Scientist: The target is a DUF488 domain-containing protein from candidate division WOR-3 bacterium, and the binder is an antibody Fv.
Target sequence: MLKLIYTLGTGTRGIDNFLKIIKNFHIETVVDVRRFPTSKIEDFKKERLLLRCLKEGIEYIHLGDELGGYRKGGYEKWTKSDAFKSGIDKVAKIANNKIVCIICAETLPWKCHRRFIGKKLLTMGYRVIHIIDEKHTWVPKNESSKQMAFK
Starting heavy-chain and light-chain sequences: VH: QVQLVQSGAEVKKPGASVKLSCKASGFTLADDYVSWVRQAPGQGLEWMGEIDLIDNETNYAQKFQGRVTITADTSTSTAYMELSSLRSEDTAVYYCARHPPLIYSVVTGNPVNDRISWGQGTLVTVSS VL: DIQMTQSPSSLSASVGDKVTITCHASQGIRNYLAWYQQKPGKAPKPLIYAASSLQSGVPSRFSGGGSGADYTLTISSLQPEDFATYYCQQFYTYPYTFGQGTKVEIK

In silico complex, binder last:
């Protein structure tokens, strides 16, 4: 069964704008894939983000150990690890019942390790949409026709 | 100011190879797609292939598979196309074209990114 | 491969005429279509992206339409600088094929 999974970077946006985007896409669960879920913006530190999501009725889950960036040998090599596969399976289980958004720090999805998470989920039959901002999304050019085939 | 500058015209004999360059000026090739398109004299445009610099992947039209190699050097912002086993029907003007990452509108779901840049073209003549 | 067929292959028109060029894809391409203008000795110039989105700096007399497998380029009032060859290109699936071109000539 094809389900839709979103991704979003925290970037330099404020928490109110972040939550507005999350609500506009009807996201029910945020999966934080930052290896180190800290930020210069207080509301994006793990503990504060969890509370801010909770206030809005949005579930927060941290999978930084499984899916976080900053890996020796590069993230593409990390995608072959048992830990990565375990993290992907956890995301998939949630996504079968809830509208999920994977989050990391980088605004531009093509510069972020989340593109590799999206790529793996696509091979498993999920539709993946990388949110840039309120008005714009990204899907890799060579993957566009595959996702559209599941209309 | 922002442009793709291609290498100069080439004259080759059948069986030779040619390697053309396409250098970005006024911007950096980093997270782009670079395609190569040729046009034989008096003919239409023919897509040859492209390189995806985000994923470092290439895709070639079947007609050129095995003869064409597209590469890029991001440190010099230069893309290359090499065509081997040249024939007289390979005589054409060769263009490079740069495409940025595709951005989609949330409202329409359609692609909206439109910053396509073309090089000036390089004439390759293959004659005995 | 998706085959792109333009109609007509050529046409003669006068300044001020409305010109419509069609592009037929051998399957649906979901608005993944671009239009280009090319003058002799010059690289193609982008006009329309995603079937209907006008490129920056392109005059408003140019418009794109259509959906599915059938698309149009319209020039509402032909100008002297519009005499050129026009190409459509699909970018829905590899290889990203072009139409054969439509030459617009002065009558």
């Amino acid at each position: 069964m094809l389900k839709l999974i979103y991704t979003l970077g925290t970037g330099t946006r404020g928490i109110d704008n972040f939550l507005k985007i999350i609500k506009n896409f009807h996201i029910e669960t945020v999966v934080d894939v930052r290896r180190f879920p800290t930020s210069k913006i207080e509301d994006f530190k793990k503990e504060r983000l969890l509370l801010r999501c909770l206030k809005e009725g949005i579930e927060y889950i941290h999978l930084g150990d499984e899916l976080g960036g900053y890996r020796k040998g590069g993230y593409e090599k990390w995608t072959k690890s048992d830990a990565f596969k375990s993290g992907i399976d956890k995301v998939a289980k949630i996504a079968n019942n809830k509208i999920v958004c994977i989050i990391c720090a980088e605004t531009l999805p093509w510069k972020c390790h989340r593109r590799f998470i999206g790529k793996k989920l696509l091979t498993m039959g999920y539709r993946v949409i990388h949110i840039i901002d309120e008005k714009h999304t990204w899907v890799p050019k060579n993957e566009s026709s595959k996702q559209m085939a599941f209309k | 100011q922002v442009q793709l500058v291609q290498s100069g015209a080439e004259v080759k004999k059948p069986g030779a190879s040619v390697k053309l360059s396409c250098k970005a000026s006024g911007f950096t090739l980093a997270d782009d797609y670079v395609s190569w398109v040729r046009q034989a004299p008096g003919q239409g445009l023919e897509w040859m292939g492209e390189i995806d610099l985000i994923d470092n992947e290439t895709n070639y039209a079947q007609k050129f598979q095995g003869r064409v190699t597209i590469t890029a050097d991001t440190s010099t912002s230069t893309a290359y196309m090499e065509l081997s086993s040249l024939r007289s029907e390979d005589t054409a003007v060769y263009y490079c074209a740069r495409h940025p990452p595709l951005i989609y509108s949330v409202v329409t779901g359609n692609p909206v990114n439109d910053r396509i840049s073309w090089g000036q073209g390089t004439l390759v003549t293959v004659s005995s | 491969d998706i085959q792109m067929t333009q109609s007509p292959s050529s046409l003669s028109a006068s300044v001020g005429d409305k010109v419509t060029i069609t592009c037929h894809a051998s399957q649906g391409i979901r608005n993944y279509l671009a239009w280009y203008q090319q003058k002799p000795g010059k690289a193609p110039k982008p006009l329309i992206y995603a079937a209907s989105s006008l490129q920056s700096g392109v005059p408003s007399r140019f418009s794109g339409g259509g959906s599915g497998a059938d698309y149009t380029l319209t020039i509402s009032s032909l100008q002297p600088e519009d005499f050129a060859t026009y190409y459509c290109q699909q970018f829905y699936t590899y290889p990203y094929t072009f139409g054969q071109g439509t030459k617009v000539e002065i009558k």
Everything said here about binding comes from computation; none of it has been measured. Counting residues sequentially along each chain, take light-chain Y94T first, in CDR-L3. It swaps a large aromatic side chain for a small polar one. Does predicted binding survive the change intact?

Colleague: Yes, intact: the candidate is predicted to bind about as well as the starting design, which stays the incumbent. Light-chain Y94 rests against target N142, and T94 keeps no lasting contact with the target. The likely inference is that this aromatic contact at the edge adds little.

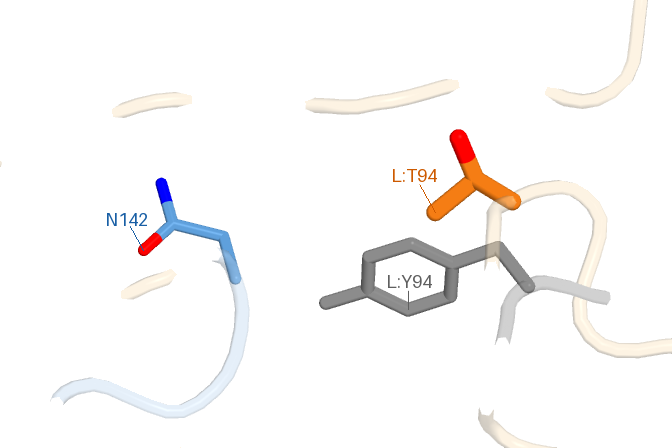
Light-chain Y94T, with the old side chain in gray, the new one in orange and target N142 in blue. Here and below, any dashes link polar atoms that lie close in one sampled model; the description keeps to bonds found in a majority of the models.

Scientist: Next is heavy-chain Y104F, in CDR-H3. The ring stays and only its hydroxyl goes. Is this variant predicted to bind the target more strongly?

Colleague: No, it appears comparable, so the starting design remains the incumbent. Y104 shares a backbone-to-backbone H-bond with target T137, lies against target V139 and H-bonds to target S144. F104 keeps the backbone bond and the V139 contact, and its ring now rests on S144 instead of H-bonding to it. Heavy-chain I103 also gains contact with target W138. The hydroxyl's H-bond seems to be worth little here, perhaps because the ring still covers the same surface.

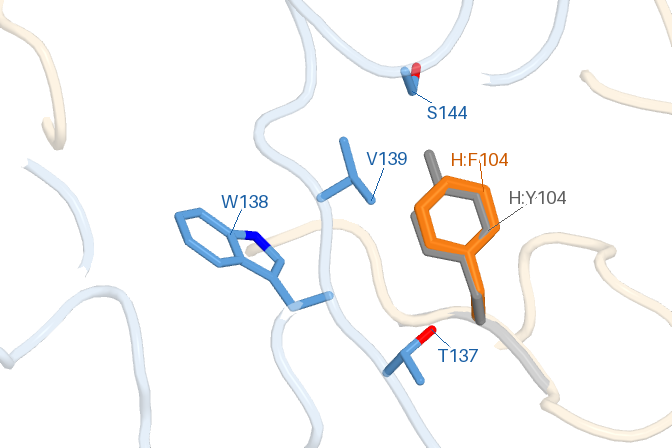
Heavy-chain Y104F beside target T137, W138, V139 and S144.

Scientist: Now light-chain Y92L, in CDR-L3, an aromatic side chain exchanged for a smaller aliphatic one. Is the binder predicted to attach better than before?

Colleague: No, about as before, and the incumbent is unchanged. Y92 touches target S145 and M148, while L92 holds on to M148 alone. Light-chain Y32 loses its contact with target S144, but heavy-chain H99 gains an H-bond to target K141. Leucine is still greasy enough to suit M148, which may be why the prediction hardly moves.

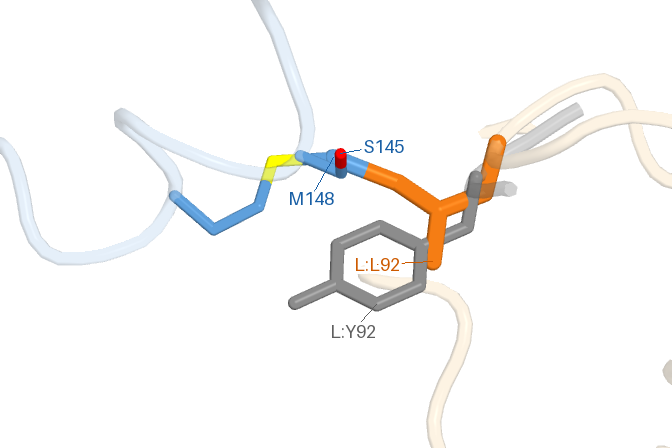
Light-chain Y92L beside target S145 and M148.

Scientist: Back to heavy-chain position 104, this time with Y104A, which removes nearly the whole side chain. Does predicted binding survive that?

Colleague: Yes, and it improves: the candidate is predicted to bind better and becomes the incumbent, so A104 is carried forward. The side chain's contacts with target V139 and S144 disappear, but the backbone H-bond with target T137 remains. Neighboring heavy-chain L102 now lies against V139 and forms a backbone-to-backbone H-bond with it, and heavy-chain D31 gains an H-bond to target W110. A plausible reading is that the small alanine leaves room for L102 to settle on V139.

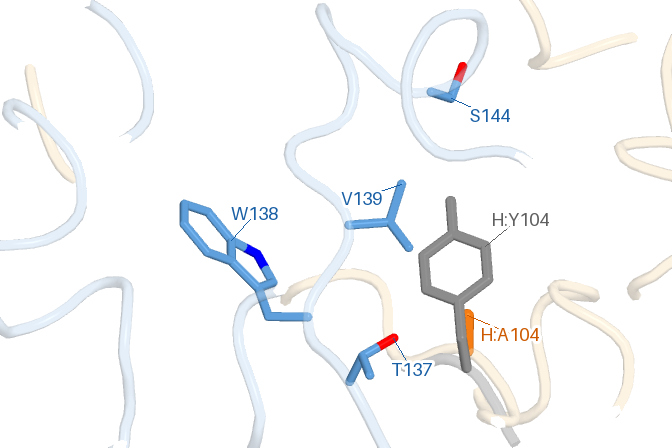
Heavy-chain Y104A beside target T137, W138, V139 and S144.

Scientist: With A104 in place, consider light-chain Y32K in CDR-L1, where an aromatic ring gives way to a flexible, positively charged chain. Is the variant predicted to bind more strongly?

Colleague: No, it appears to bind far more weakly, and the incumbent stays. Y32 sits against target S144, whereas K32 finds no lasting partner on the target. Light-chain Y96 also loses the H-bond its side chain makes to the backbone of target K141. Lysine cannot replace the ring's broad, mostly nonpolar surface, which probably accounts for part of the drop.

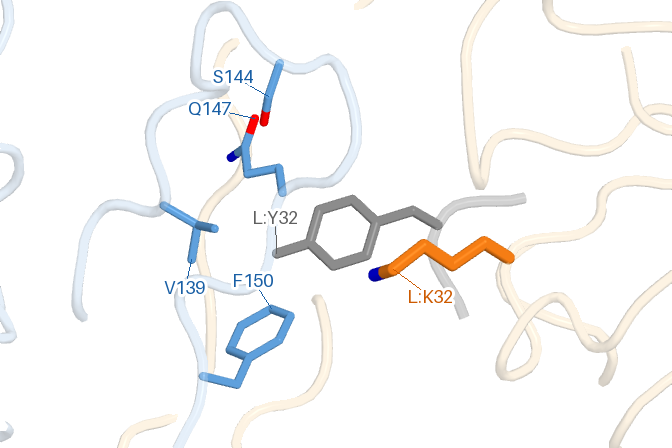
Light-chain Y32K beside target V139, S144, Q147 and F150.

Scientist: Then light-chain T93G, in CDR-L3, which strips the side chain down to a hydrogen. Is the binder expected to attach better afterwards?

Colleague: No, about as before, so the incumbent holds. T93 has no lasting contact with the target to lose, and G93 comes only loosely near target E143 and K146. With so little at stake in the contacts, a flat prediction is unsurprising.

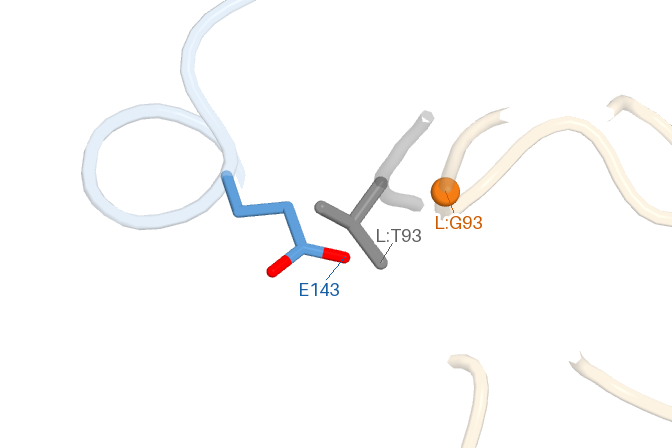
Light-chain T93G beside target E143.

Scientist: Heavy-chain D55E, in CDR-H2, keeps the negative charge but lengthens the side chain by one carbon. Does predicted binding survive it?

Colleague: Yes, and it improves. The candidate is predicted to bind better and becomes the incumbent, now carrying A104 and E55. In the previous incumbent, D55 only grazes target R115 and K119; E55 forms salt bridges with both. Heavy-chain I54 also gains contact with target W138, while D31 loses its H-bond to target W110. The extra reach probably lets the acid meet the two positive charges more firmly.

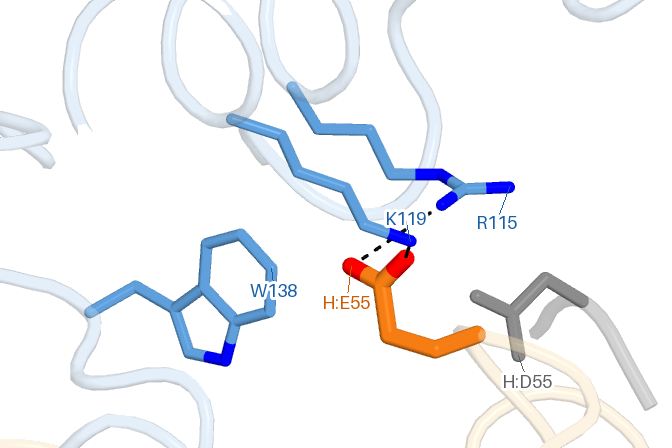
Heavy-chain D55E beside target R115, K119 and W138.

Scientist: What about heavy-chain A104Y, which puts the original tyrosine back now that E55 is present? Is that variant predicted to bind more strongly?

Colleague: No, it appears to bind more weakly, so A104 stays in the incumbent. Y104 keeps the backbone H-bond with target T137 and adds side-chain contact with target T137, V139 and A149. In exchange, heavy-chain L102 loses both its contact and its backbone H-bond with V139, and I54 lets go of target W138, though I103 picks up target I132. This mirrors the earlier swap: the bulky ring seems to take V139 at L102's expense.

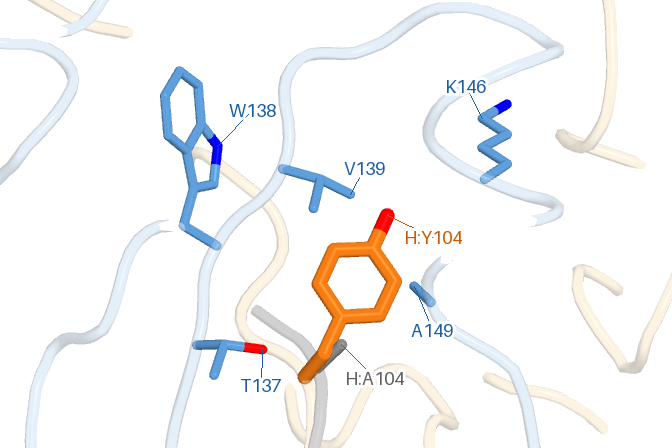
Heavy-chain A104Y beside target T137, W138, V139, K146 and A149.

Scientist: Light-chain R30E, in CDR-L1, reverses a charge from positive to negative. Is the binder predicted to attach better?

Colleague: No, it attaches less well in the prediction, and the incumbent stands. R30 lies along target M148; E30 leaves it and forms a salt bridge with target K151. Elsewhere, heavy-chain E57 loses its salt bridge with target K119, and L102 loses contact with target K141. The new charge pair suits lysine, yet it apparently does not repay what is lost. The contacts alone do not settle why.

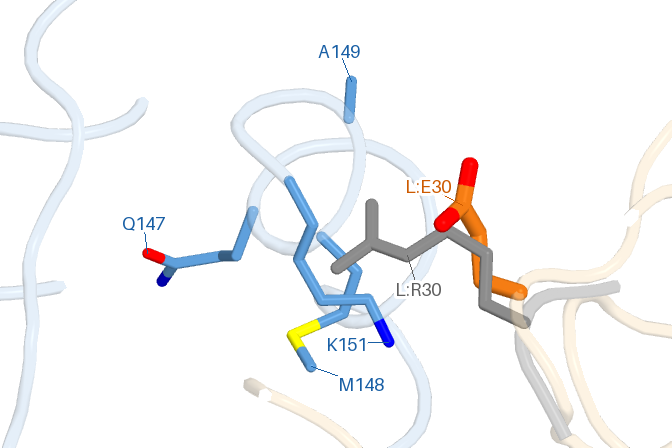
Light-chain R30E beside target Q147, M148, A149 and K151.

Scientist: Return to light-chain position 32 with Y32W, one aromatic for a larger one. Does predicted binding survive?

Colleague: Yes, intact: it is predicted to be on a par with the incumbent, which keeps Y32. The contact with target S144 is exchanged for contacts with target V139 and K146. Light-chain R30 loses target M148, and the backbone of light-chain Y92 loses an H-bond to S144. Set beside the lysine result, this suggests that an aromatic side chain matters more here than which aromatic it is.

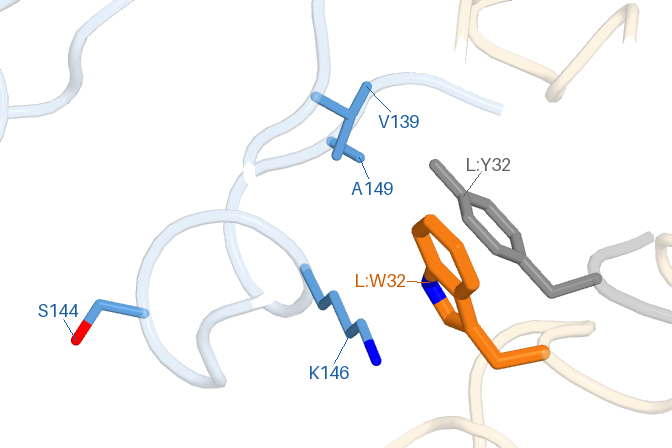
Light-chain Y32W beside target V139, S144, K146 and A149.

Scientist: Heavy-chain T108I, in CDR-H3, trades a small polar side chain for a bulkier greasy one. Is this variant predicted to bind more strongly?

Colleague: No, it appears to bind far more weakly, and the incumbent is kept. T108 makes no lasting contact with the target, and I108 only brushes target A149, F150 and K151. Light-chain R30 also loses target M148, but the same loss accompanies Y32W, which holds level. The contacts therefore do not explain so large a drop.

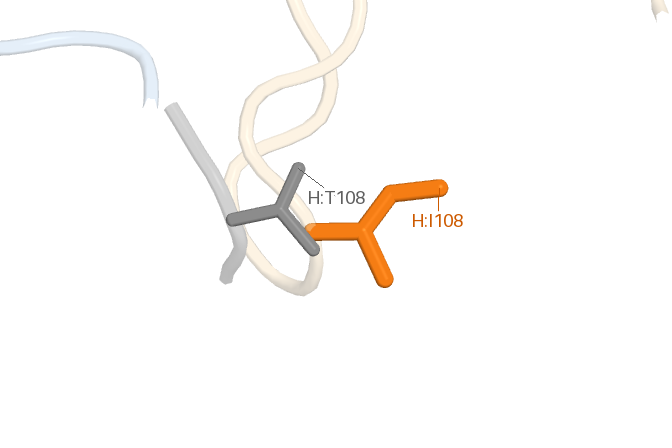
Heavy-chain T108I, with no target residue close enough to be drawn.

Scientist: Now heavy-chain L102Y, in CDR-H3, an aliphatic side chain replaced by a larger aromatic one with a hydroxyl. Is the binder predicted to attach better?

Colleague: No, less well, so L102 remains in the incumbent. Both residues share a backbone-to-backbone H-bond with target V139 and touch target K141. What Y102 loses is the side-chain contact with V139. Leucine's compact, greasy shape probably suits that valine better.

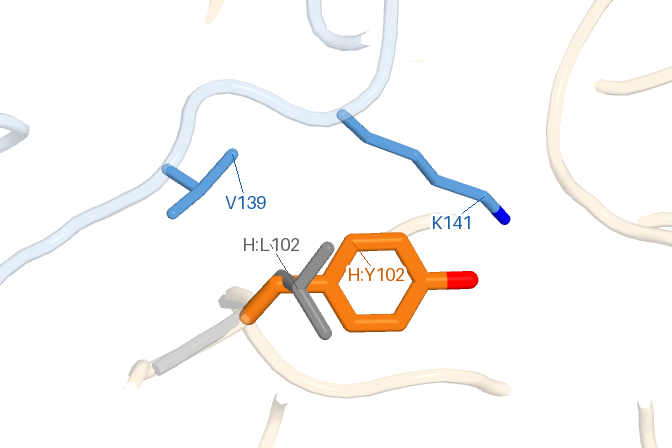
Heavy-chain L102Y beside target V139 and K141.

Scientist: Heavy-chain I54E, in CDR-H2, puts an acid in place of a greasy side chain, next to E55. Does predicted binding survive?

Colleague: No, it weakens by a large margin, and the incumbent stays. I54 nestles against target W110, R115 and W138, and its backbone H-bonds to R115. E54 merely grazes W110 and loses the rest. Heavy-chain I103 gains contact with target I132 and W138, but light-chain Y92 loses its backbone H-bond to target S144. A charged group is a poor substitute for a nonpolar one between two tryptophans, and the nearby arginine does not appear to rescue it.

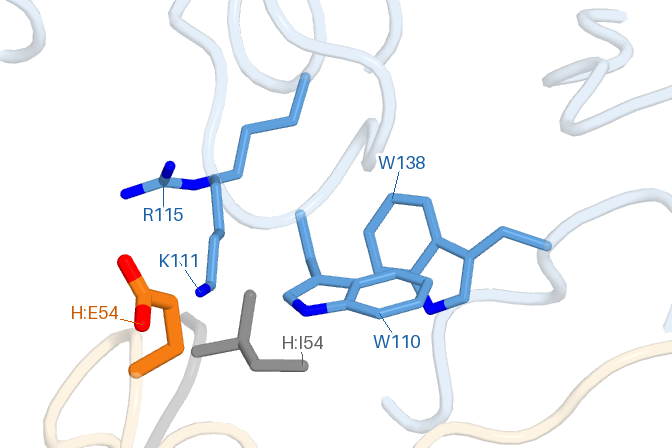
Heavy-chain I54E beside target W110, K111, R115 and W138.

Scientist: Heavy-chain L102I keeps position 102 aliphatic and only moves the branch point. Is it predicted to bind more strongly?

Colleague: No, it appears comparable, so the incumbent keeps L102. I102 retains every contact of L102: the backbone H-bond with target V139 and the side-chain contacts with V139 and K141. Similar size and greasiness probably explain the tie.

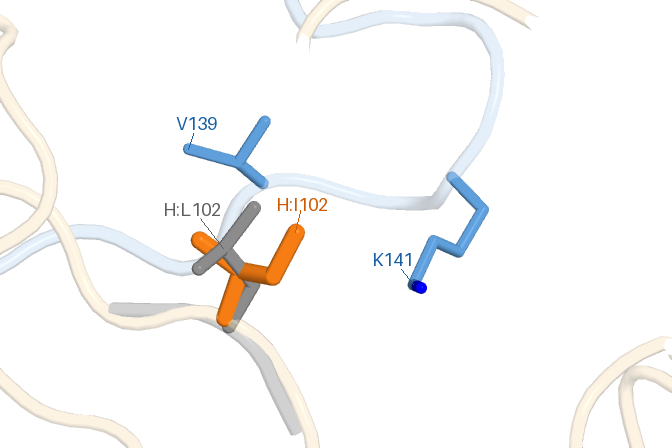
Heavy-chain L102I beside target V139 and K141.

Scientist: And heavy-chain P111L, near the end of CDR-H3, where a rigid proline becomes a flexible leucine? Is the binder predicted to attach better?

Colleague: Yes, better, and L111 joins A104 and E55 in the incumbent. The contacts do not explain it: P111 has no lasting contact with the target, L111 only skims target V139, and heavy-chain E57 loses its salt bridge with target K119.

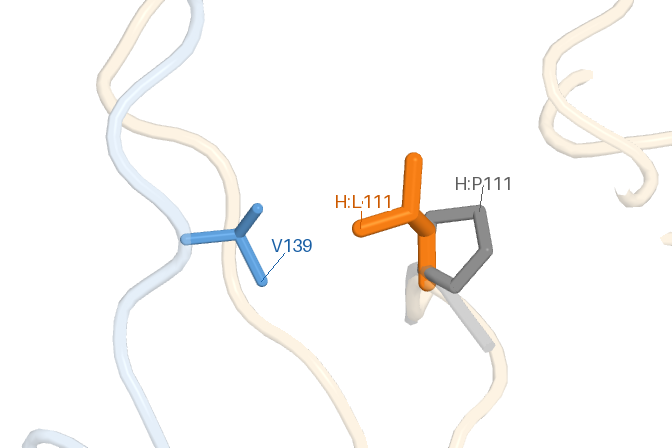
Heavy-chain P111L beside target V139.

Scientist: So which design stands as the overall best?

Colleague: The one carrying heavy-chain Y104A, D55E and P111L, predicted to bind far better than the start.
Final heavy-chain and light-chain sequences: VH: QVQLVQSGAEVKKPGASVKLSCKASGFTLADDYVSWVRQAPGQGLEWMGEIDLIENETNYAQKFQGRVTITADTSTSTAYMELSSLRSEDTAVYYCARHPPLIASVVTGNLVNDRISWGQGTLVTVSS VL: DIQMTQSPSSLSASVGDKVTITCHASQGIRNYLAWYQQKPGKAPKPLIYAASSLQSGVPSRFSGGGSGADYTLTISSLQPEDFATYYCQQFYTYPYTFGQGTKVEIK

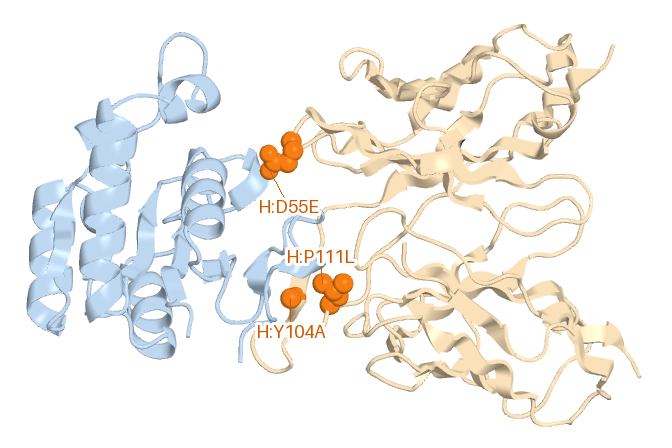
The whole final complex, target pale blue and binder pale orange, with the changed heavy-chain side chains Y104A, D55E and P111L as orange spheres.

Scientist: What does this target want from a binder?

Colleague: The predictions favor acids facing its positive patch. Heavy-chain E55 pairs with target R115 and K119, D31 with K111, and E50 with K141; of these, only position 55 is tested, and there the longer acid wins. Between them, heavy-chain 54 should stay greasy to sit against target W110 and W138, and glutamate there is heavily penalized.

In CDR-H3, the backbones of heavy-chain L102, A104 and V106 bond to target V139, T137 and K135. Position 102 favors leucine or isoleucine over tyrosine. Position 104 favors alanine over tyrosine, in both directions tested. The side chains of P101, I103 and V106 add nonpolar contacts but are untested. Isoleucine at 108 is best avoided and leucine at 111 is favored, though the contacts justify neither.

On the light chain, position 32 wants an aromatic, tyrosine or tryptophan, and not lysine. Arginine at 30 is preferred to glutamate, for reasons less clear. Positions 92, 93 and 94 each tolerate the one change tried, so they look like places to adjust other properties at little predicted cost.